# Nanobody substitutions at the surface of an Mrr domain protein

The target is a restriction endonuclease type IV Mrr domain-containing protein, and the sequence used may represent a single domain of it. The site combines largely hydrophobic helical surfaces with the N-terminus and nearby loops. All structures and effects on binding described here are predicted by computation, and none is measured.

Target sequence: MDWKEFENLIAKIFELNDFKVEKKVIFKDGKRHEIDLVATRFDKIFCVDCKYWGMGRYKKTSLKKAAEKQVERCLKLKEVRKLKQPVYSVIVTLHEEDLIFYGKTVFVPLSKLNSFLNEFEMYEVEPV

Starting nanobody (VHH) sequence: EVQLVESGGGLVQAGGSLRLSCVASGITISGSVLAWYRQPPGNERDWVATIVDDLTIYADSVKGRFTVSRDNAKNTLYLQMNSLEPEDTATYYCWDFINRIWGQGTLVTVSS

Here is the predicted structure of the unmutated complex.
Amino acid sequence: MDWKEFENLIAKIFELNDFKVEKKVIFKDGKRHEIDLVATRFDKIFCVDCKYWGMGRYKKTSLKKAAEKQVERCLKLKEVRKLKQPVYSVIVTLHEEDLIFYGKTVFVPLSKLNSFLNEFEMYEVEPV
Amino acid sequence: EVQLVESGGGLVQAGGSLRLSCVASGITISGSVLAWYRQPPGNERDWVATIVDDLTIYADSVKGRFTVSRDNAKNTLYLQMNSLEPEDTATYYCWDFINRIWGQGTLVTVSS
Repeated sequence: MDWKEFENLIAKIFELNDFKVEKKVIFKDGKRHEIDLVATRFDKIFCVDCKYWGMGRYKKTSLKKAAEKQVERCLKLKEVRKLKQPVYSVIVTLHEEDLIFYGKTVFVPLSKLNSFLNEFEMYEVEPV
Repeated sequence: EVQLVESGGGLVQAGGSLRLSCVASGITISGSVLAWYRQPPGNERDWVATIVDDLTIYADSVKGRFTVSRDNAKNTLYLQMNSLEPEDTATYYCWDFINRIWGQGTLVTVSS
């Protein structure tokens, strides 16, 4: 069992929620950037980072850095592709039990990803 | 400690049906991400199906023939296998994504 199977499962969950999923999205704005998954639907776009491993012993600092980096990736993708739909910053985790909100990024446990997508409007998540 | 114990394997003729069980201990099955995998003789392990949250997801080769379900009261994951083909012959394993634990496996043999 490797992290690609984790990523593939996340992609399948988005596809079952009517998103078109692009894997390993690479783009440039002078610097090379990579996003694990970009999930697109008519009404919204998710930029998704897939964290197969835990956050480590520096949880607050690790959460902040990961969340800010994902927002940066989302903003740069939005600019480069001139995206018109709302774009959301998401990190899917394996070991967390609950949703974690940090700034504009939502950390979503794999075990709750489908429910999160179905109930998305209830969370009032801000786009980047 | 987390344990997964599969049962229900056996010999079945092509076109037949079989139900596998995976009894979990040390975890609450409703809060986990669980999958069925199978290893055909002499081959690598293949993904069969995953249950996560309220969603069930299947490999293309088993869609429409296999159904995953769970019974939270019995802390048990099921795999209902219908319209079995000789190609379904394998040892079937239960897998927990969160704890990275395999069961011991249960052998299914589908005769032509």

Residues are numbered sequentially along each chain, not by an antibody scheme. Substitutions always refer to the binder, and each step is made from and compared with the running best, initially the starting design.

In that design, CDR1 Val33 rests on target Leu110 and Ser111. CDR2 covers target Leu9, Lys12, Ile13 and Leu16 and hydrogen-bonds to target Asn114 and Ser115. CDR3 reaches target Met1, Leu9, Tyr52, Trp53 and Leu94, while framework aromatics lie against target Met1 and Lys12.

## CDR3 and the target loops

Step 1, Gly31Asp/Ile98Met, is predicted to leave binding essentially unchanged and is not kept. In CDR1, Gly31 only grazes target Ser111, and aspartate finds no lasting partner. In CDR3, the longer methionine lies against target His95 instead of Leu94, apparently an even trade.

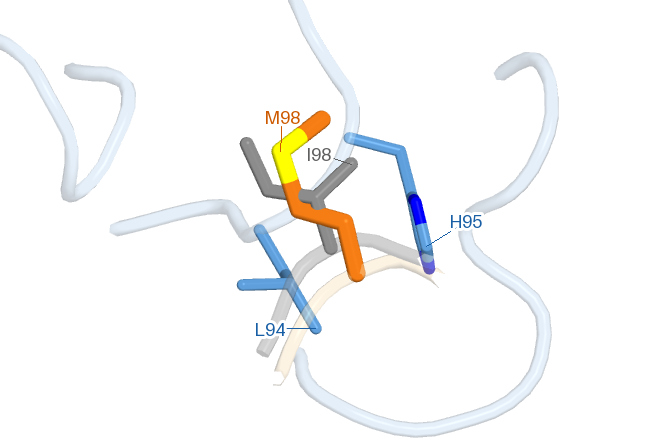
Ile98Met is shown with the old side chain in gray, the new one in orange, and target Leu94 and His95 in blue. Only one of the repeated predictions is pictured each time, with dashes for its possible hydrogen bonds; some don't hold up in repeat predictions, and the text doesn't count them.

Step 2, Val52Ile/Ile98Val, is disfavored by the calculation. The larger Ile52 in CDR2 packs against target Leu9, Leu110 and Ser111, where valine makes only glancing contacts, but the shorter Val98 scarcely reaches target Leu94 and His95. Binder Asp53 and Arg100 also lose their hydrogen bonds to the target. These losses may outweigh the added packing.

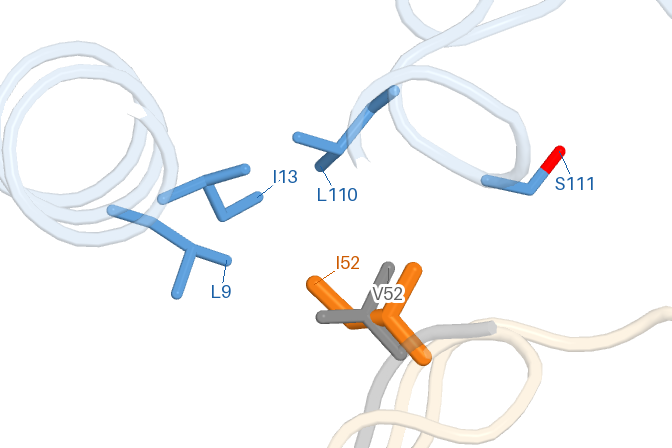
Val52Ile is shown with target Leu9, Ile13, Leu110 and Ser111.

In step 3, Arg100Met makes no appreciable difference to predicted binding and is set aside. The CDR3 arginine hydrogen-bonds to the backbone of target Tyr52 and rests on that residue and target Trp53. Methionine gives up the bond but contacts target Tyr52 and Leu94, so nonpolar packing may compensate.

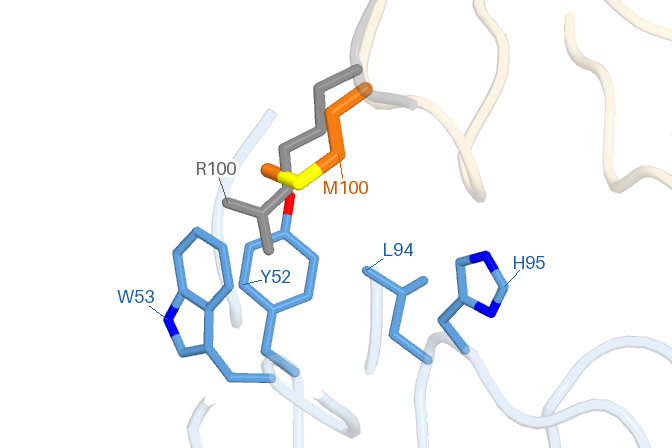
Arg100Met is shown with target Tyr52, Trp53, Leu94 and His95.

## The helical face and its borders

Step 4 introduces Ile57Trp/Trp95Met, which is predicted to impair binding severely. In the running best, CDR2 Ile57 lies on target Lys12 and Leu16, and CDR3 Trp95 on target Met1. The variant cannot be placed reliably on the target. Crowding at the helix and loss of a broad aromatic surface are both plausible causes.

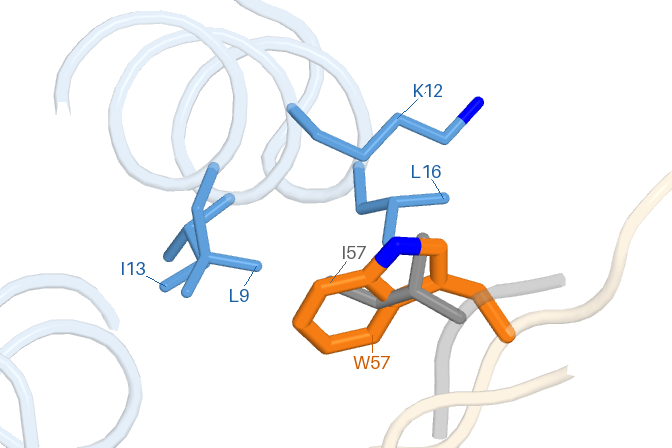
Ile57Trp is shown with target Leu9, Lys12, Ile13 and Leu16.

Val33Arg/Thr50Ile, in step 5, is strongly disfavored by the calculation, and no dependable complex emerges. Binder Val33 normally meets target Leu110 and Ser111, and CDR2 Thr50 meets target Leu9. A long, charged side chain may fit poorly beside leucine, and isoleucine may be too bulky in place of threonine, but the two effects are not separated.

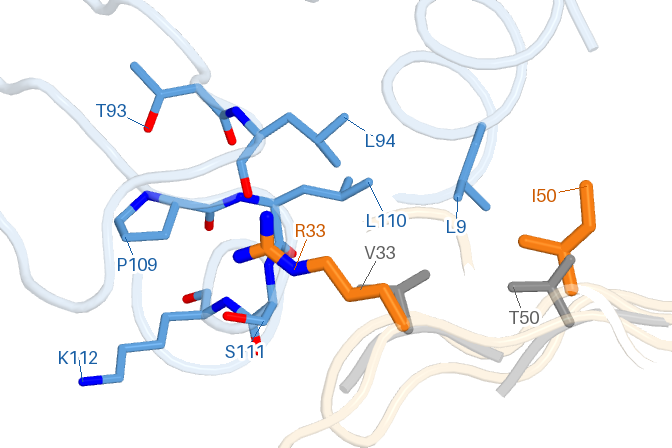
Val33Arg/Thr50Ile is laid onto the earlier design's pose, with target Leu9, Leu94, Leu110 and Ser111.

Step 6, Ile98Tyr, is neutral in the calculation and is not carried forward. The aromatic ring packs against target Leu94, as isoleucine does. Binder Val33 loses contact with target Ser111, and binder Asp53 loses its hydrogen bonds to target Ser115, without an evident net cost.

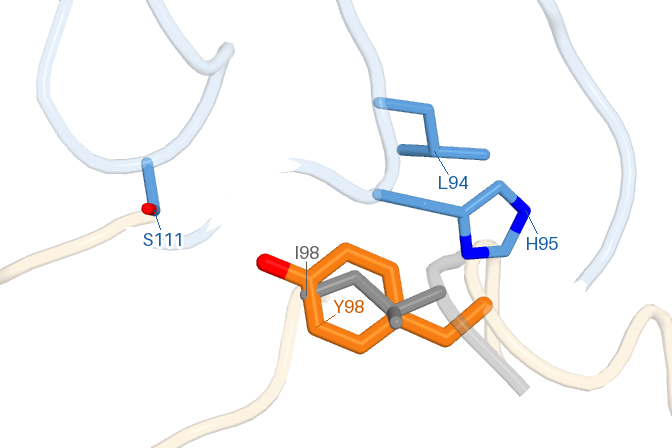
Ile98Tyr is shown with target Leu94, His95 and Ser111.

With Asp54Glu in step 7, predicted binding stays about level, and the running best stands. The longer CDR2 carboxylate only brushes target Asn114 instead of hydrogen-bonding to it, and binder Asp53 loses a bond to target Ser115. These polar contacts appear to contribute little, perhaps because water competes for them.

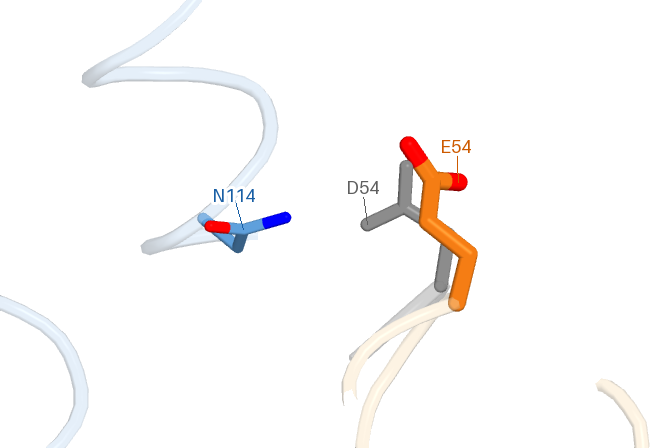
Asp54Glu is shown with target Asn114.

Step 8, Thr50Arg/Phe97Ile, is predicted to impair binding greatly and gives no trustworthy placement. Both original residues contact target Leu9, and CDR3 Phe97 also covers target Met1. The pair puts a large charged group near this nonpolar patch and removes an aromatic ring, either of which could be harmful.

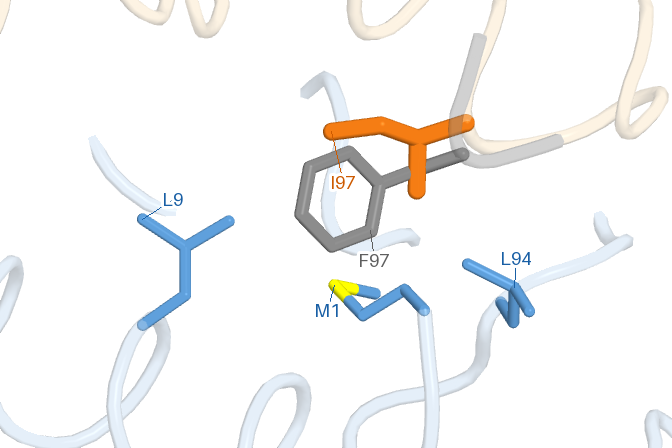
Phe97Ile from step 8 is shown with target Met1, Leu9 and Leu94.

Step 9 applies Phe97Ile alone, which is disfavored by the calculation. Isoleucine only skims target Leu9 and Leu94, binder Tyr37 loses target Met1, and binder Lys63 approaches the like charge of target Lys12. Hydrophobicity without the ring's reach therefore seems insufficient. The larger penalty in step 8 suggests that Thr50Arg adds a cost of its own.

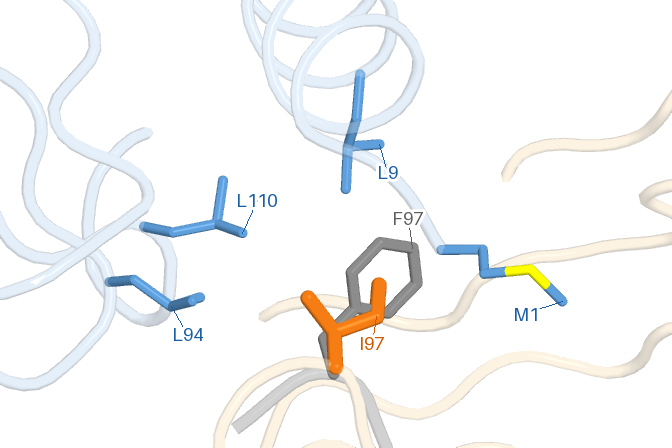
Phe97Ile from step 9 is shown with target Met1, Leu9, Leu94 and Leu110.

## The surfaces around target Ser111 and Leu9

In step 10, Asp53Asn is predicted to improve binding, and the variant becomes the running best. This CDR2 residue exchanges its hydrogen bonds to target Ser115 for one to the backbone of target Ser111. Unlike a carboxylate, an amide can donate to a backbone carbonyl, which may explain the preference. The gain comes despite lost packing of binder Val33, Leu55 and Phe97 against target Ser111, Ile13 and Met1, respectively.

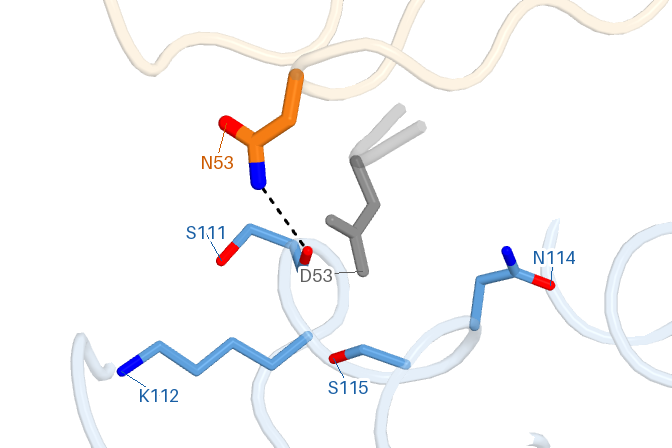
Asp53Asn is shown with target Ser111, Lys112, Asn114 and Ser115.

Step 11, Asn53Arg/Phe97Ile, is heavily disfavored by the calculation, and its binding geometry is unresolved. It replaces both the amide bonded to target Ser111 and the ring now resting on target Glu5 and Leu9. Because Phe97Ile is already unfavorable alone, the arginine's share is uncertain.

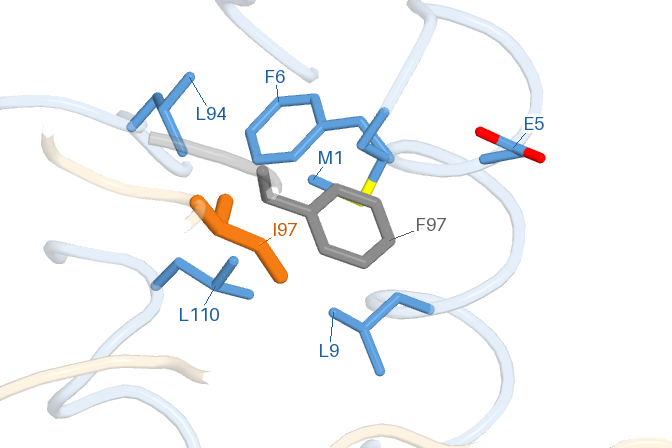
Phe97Ile from step 11 is shown with target Met1, Glu5, Phe6 and Leu9.

Val52Ile/Phe97Trp, in step 12, is favored by the calculation, and both substitutions are carried forward. Binder Ile52 adds target Leu110 to the Ser111 contact made by valine. Binder Trp97 keeps target Glu5 and Leu9 and extends to target Met1, Phe6 and Tyr52. Both larger side chains plausibly fill nonpolar space, and although the indole changes the contacts more, this step does not divide the credit.

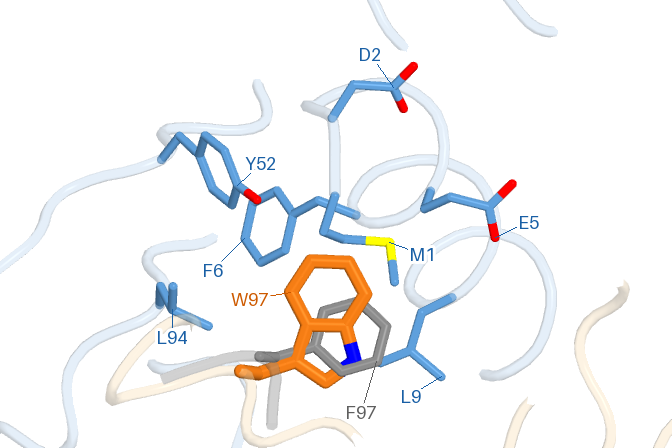
Phe97Trp is shown with target Met1, Glu5, Phe6, Leu9 and Tyr52.

## The target Leu94 loop and neighboring helices

Step 13, Ile98Arg/Arg100Val, is predicted to impair binding markedly. Binder Arg98 trades packing on target Leu94 for a salt bridge with target Glu97. Binder Val100 loses both the packing and the backbone bond at target Tyr52 and hardly reaches target Trp53. Elsewhere, binder Asp60 pairs with target Lys12 and binder Trp97 gains target Leu94, but binder Val33 leaves target Leu110. The new salt bridges apparently cannot repay these losses.

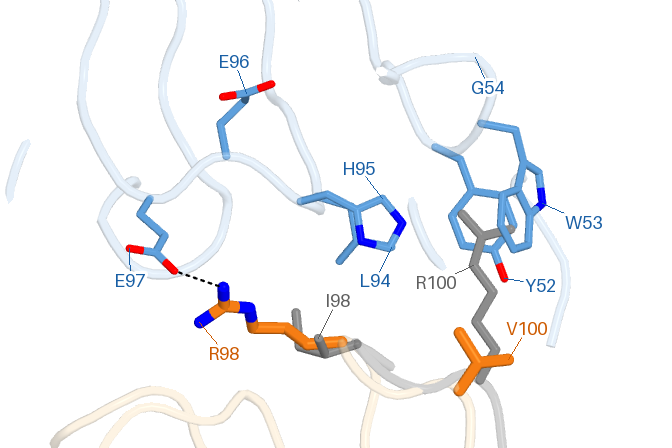
Ile98Arg/Arg100Val is shown with target Tyr52, Trp53, Leu94 and Glu97.

The calculation disfavors Gly31Asn/Ile52Val in step 14. Neither glycine nor asparagine at binder position 31 holds a stable contact, whereas the return to valine keeps target Ser111 but gives up target Leu110. This suggests that the extra carbon of isoleucine is useful, although an effect of Gly31Asn on CDR1 shape cannot be excluded.

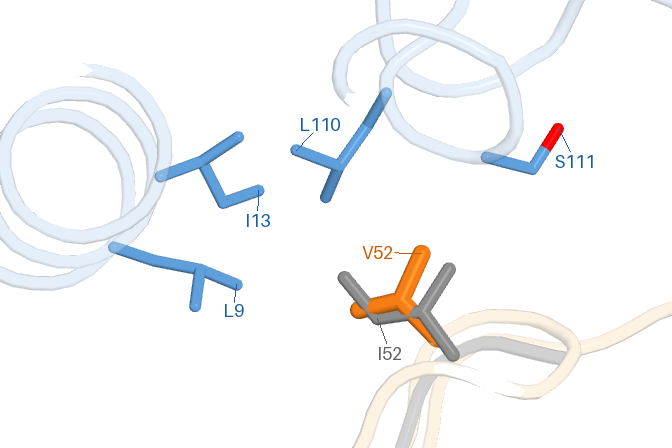
Ile52Val is shown with target Leu9, Ile13, Leu110 and Ser111.

Step 15, Ile98Tyr/Arg100Ser, is predicted to improve binding and gives a new running best. Binder Tyr98 spans target Leu94 and His95, where isoleucine covers only the former, and binder Trp97 also gains target Leu94. The small Ser100 loses the backbone bond to target Tyr52 and retains only a faint contact. Broader aromatic packing may outweigh that loss. Since Ile98Tyr alone is neutral in step 6, the benefit may depend on Ser100 or on the substitutions retained in between.

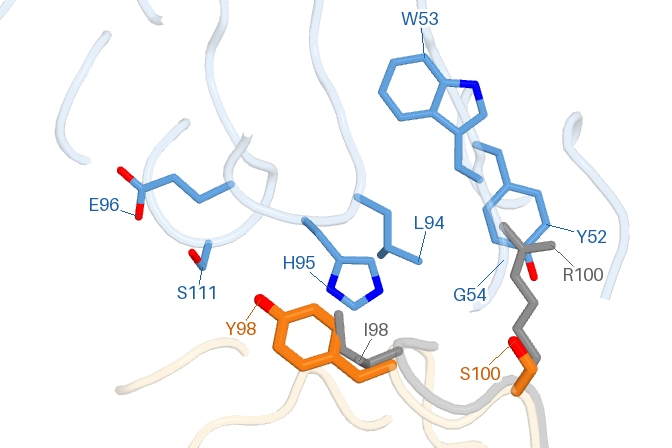
Ile98Tyr/Arg100Ser is shown with target Tyr52, Trp53, Leu94 and His95.

In step 16, Leu55Tyr/Trp97Ala is strongly disfavored by the calculation, which finds no convincing bound arrangement. Alanine removes the indole that spans target Met1, Glu5, Phe6, Leu9, Tyr52 and Leu94, probably leaving a gap. Replacing CDR2 Leu55, which rests on target Asn114, with a bulkier ring may also contribute.

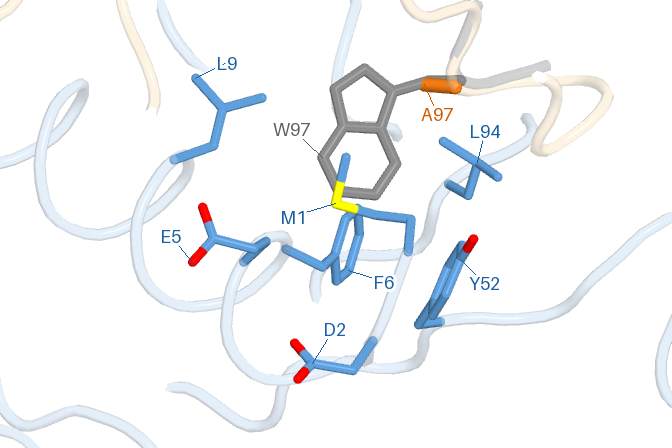
Trp97Ala is laid onto the earlier design's pose, with target Met1, Glu5, Phe6, Leu9, Tyr52 and Leu94.

Step 17, Thr50Met/Tyr98Leu, is predicted to impair binding severely. Binder Met50 still contacts target Leu9, and binder Leu98 still contacts target Leu94 and His95, so these contacts do not explain the result. However, binder Ile52 loses target Leu110 and binder Ile57 loses target Ile13. The longer methionine may displace CDR2, though loss of the tyrosine ring could matter too.

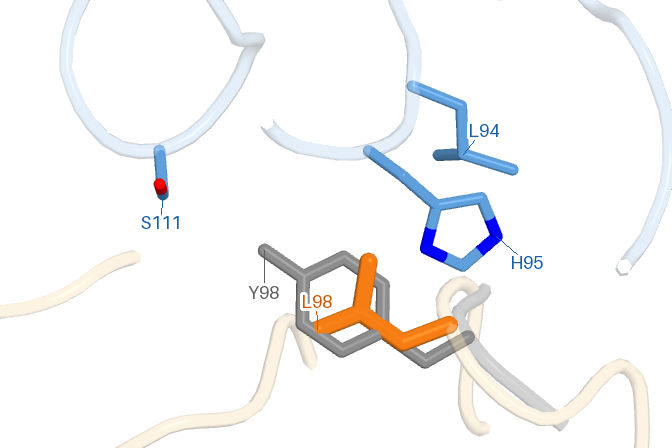
Tyr98Leu is shown with target Leu94, His95 and Ser111.

## The interface as a whole

The best design overall comes from step 15 and carries Val52Ile/Asp53Asn/Phe97Trp/Ile98Tyr/Arg100Ser. The calculation favors it over the starting design by a large margin and models its interface with confidence.

Final nanobody sequence: EVQLVESGGGLVQAGGSLRLSCVASGITISGSVLAWYRQPPGNERDWVATIINDLTIYADSVKGRFTVSRDNAKNTLYLQMNSLEPEDTATYYCWDWYNSIWGQGTLVTVSS

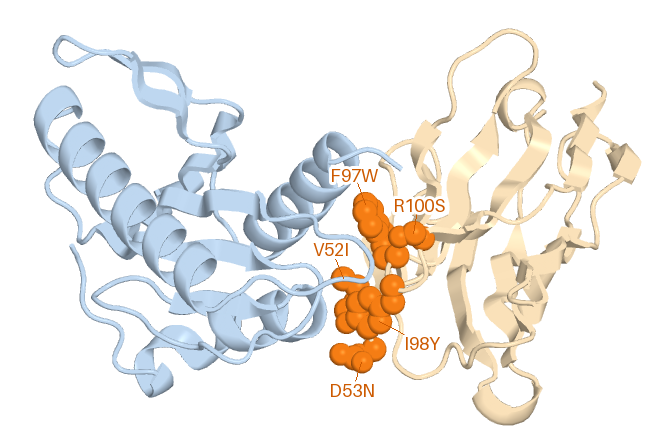
The whole final complex is shown with the target in pale blue, the binder in pale orange, and side chains that differ from the start as orange spheres.

The predictions favor a large aromatic at binder position 97, where tryptophan links the target's N-terminal helix to its Tyr52 and Leu94 loops. Beside it, they favor Tyr98 over target Leu94 and His95, in combination with a small Ser100. In CDR2, they favor a neutral amide at position 53 for the backbone of target Ser111 and, alongside Trp97, an isoleucine at position 52 that reaches target Leu110.

Unchanged residues complete the modelled interface. Binder Tyr37, Trp95 and Trp102 surround target Met1, and Tyr37 also hydrogen-bonds to target Glu5. Binder Trp47 packs against target Lys12, with which binder Asp60 forms a salt bridge. Binder Ile57 covers target Lys12, Ile13 and Leu16, binder Leu55 meets target Asn114, and the binder's compact Val33 and Thr50 sit on target Leu110 and Leu9, respectively.

The predictions argue most directly against losing the ring at binder position 97. Paired substitutions also caution against enlarging binder Thr50 or Ile57, replacing binder Trp95, or placing arginine at binder positions 33, 53 or 98. Overall, they favor close aromatic and aliphatic packing over salt bridges gained at its expense.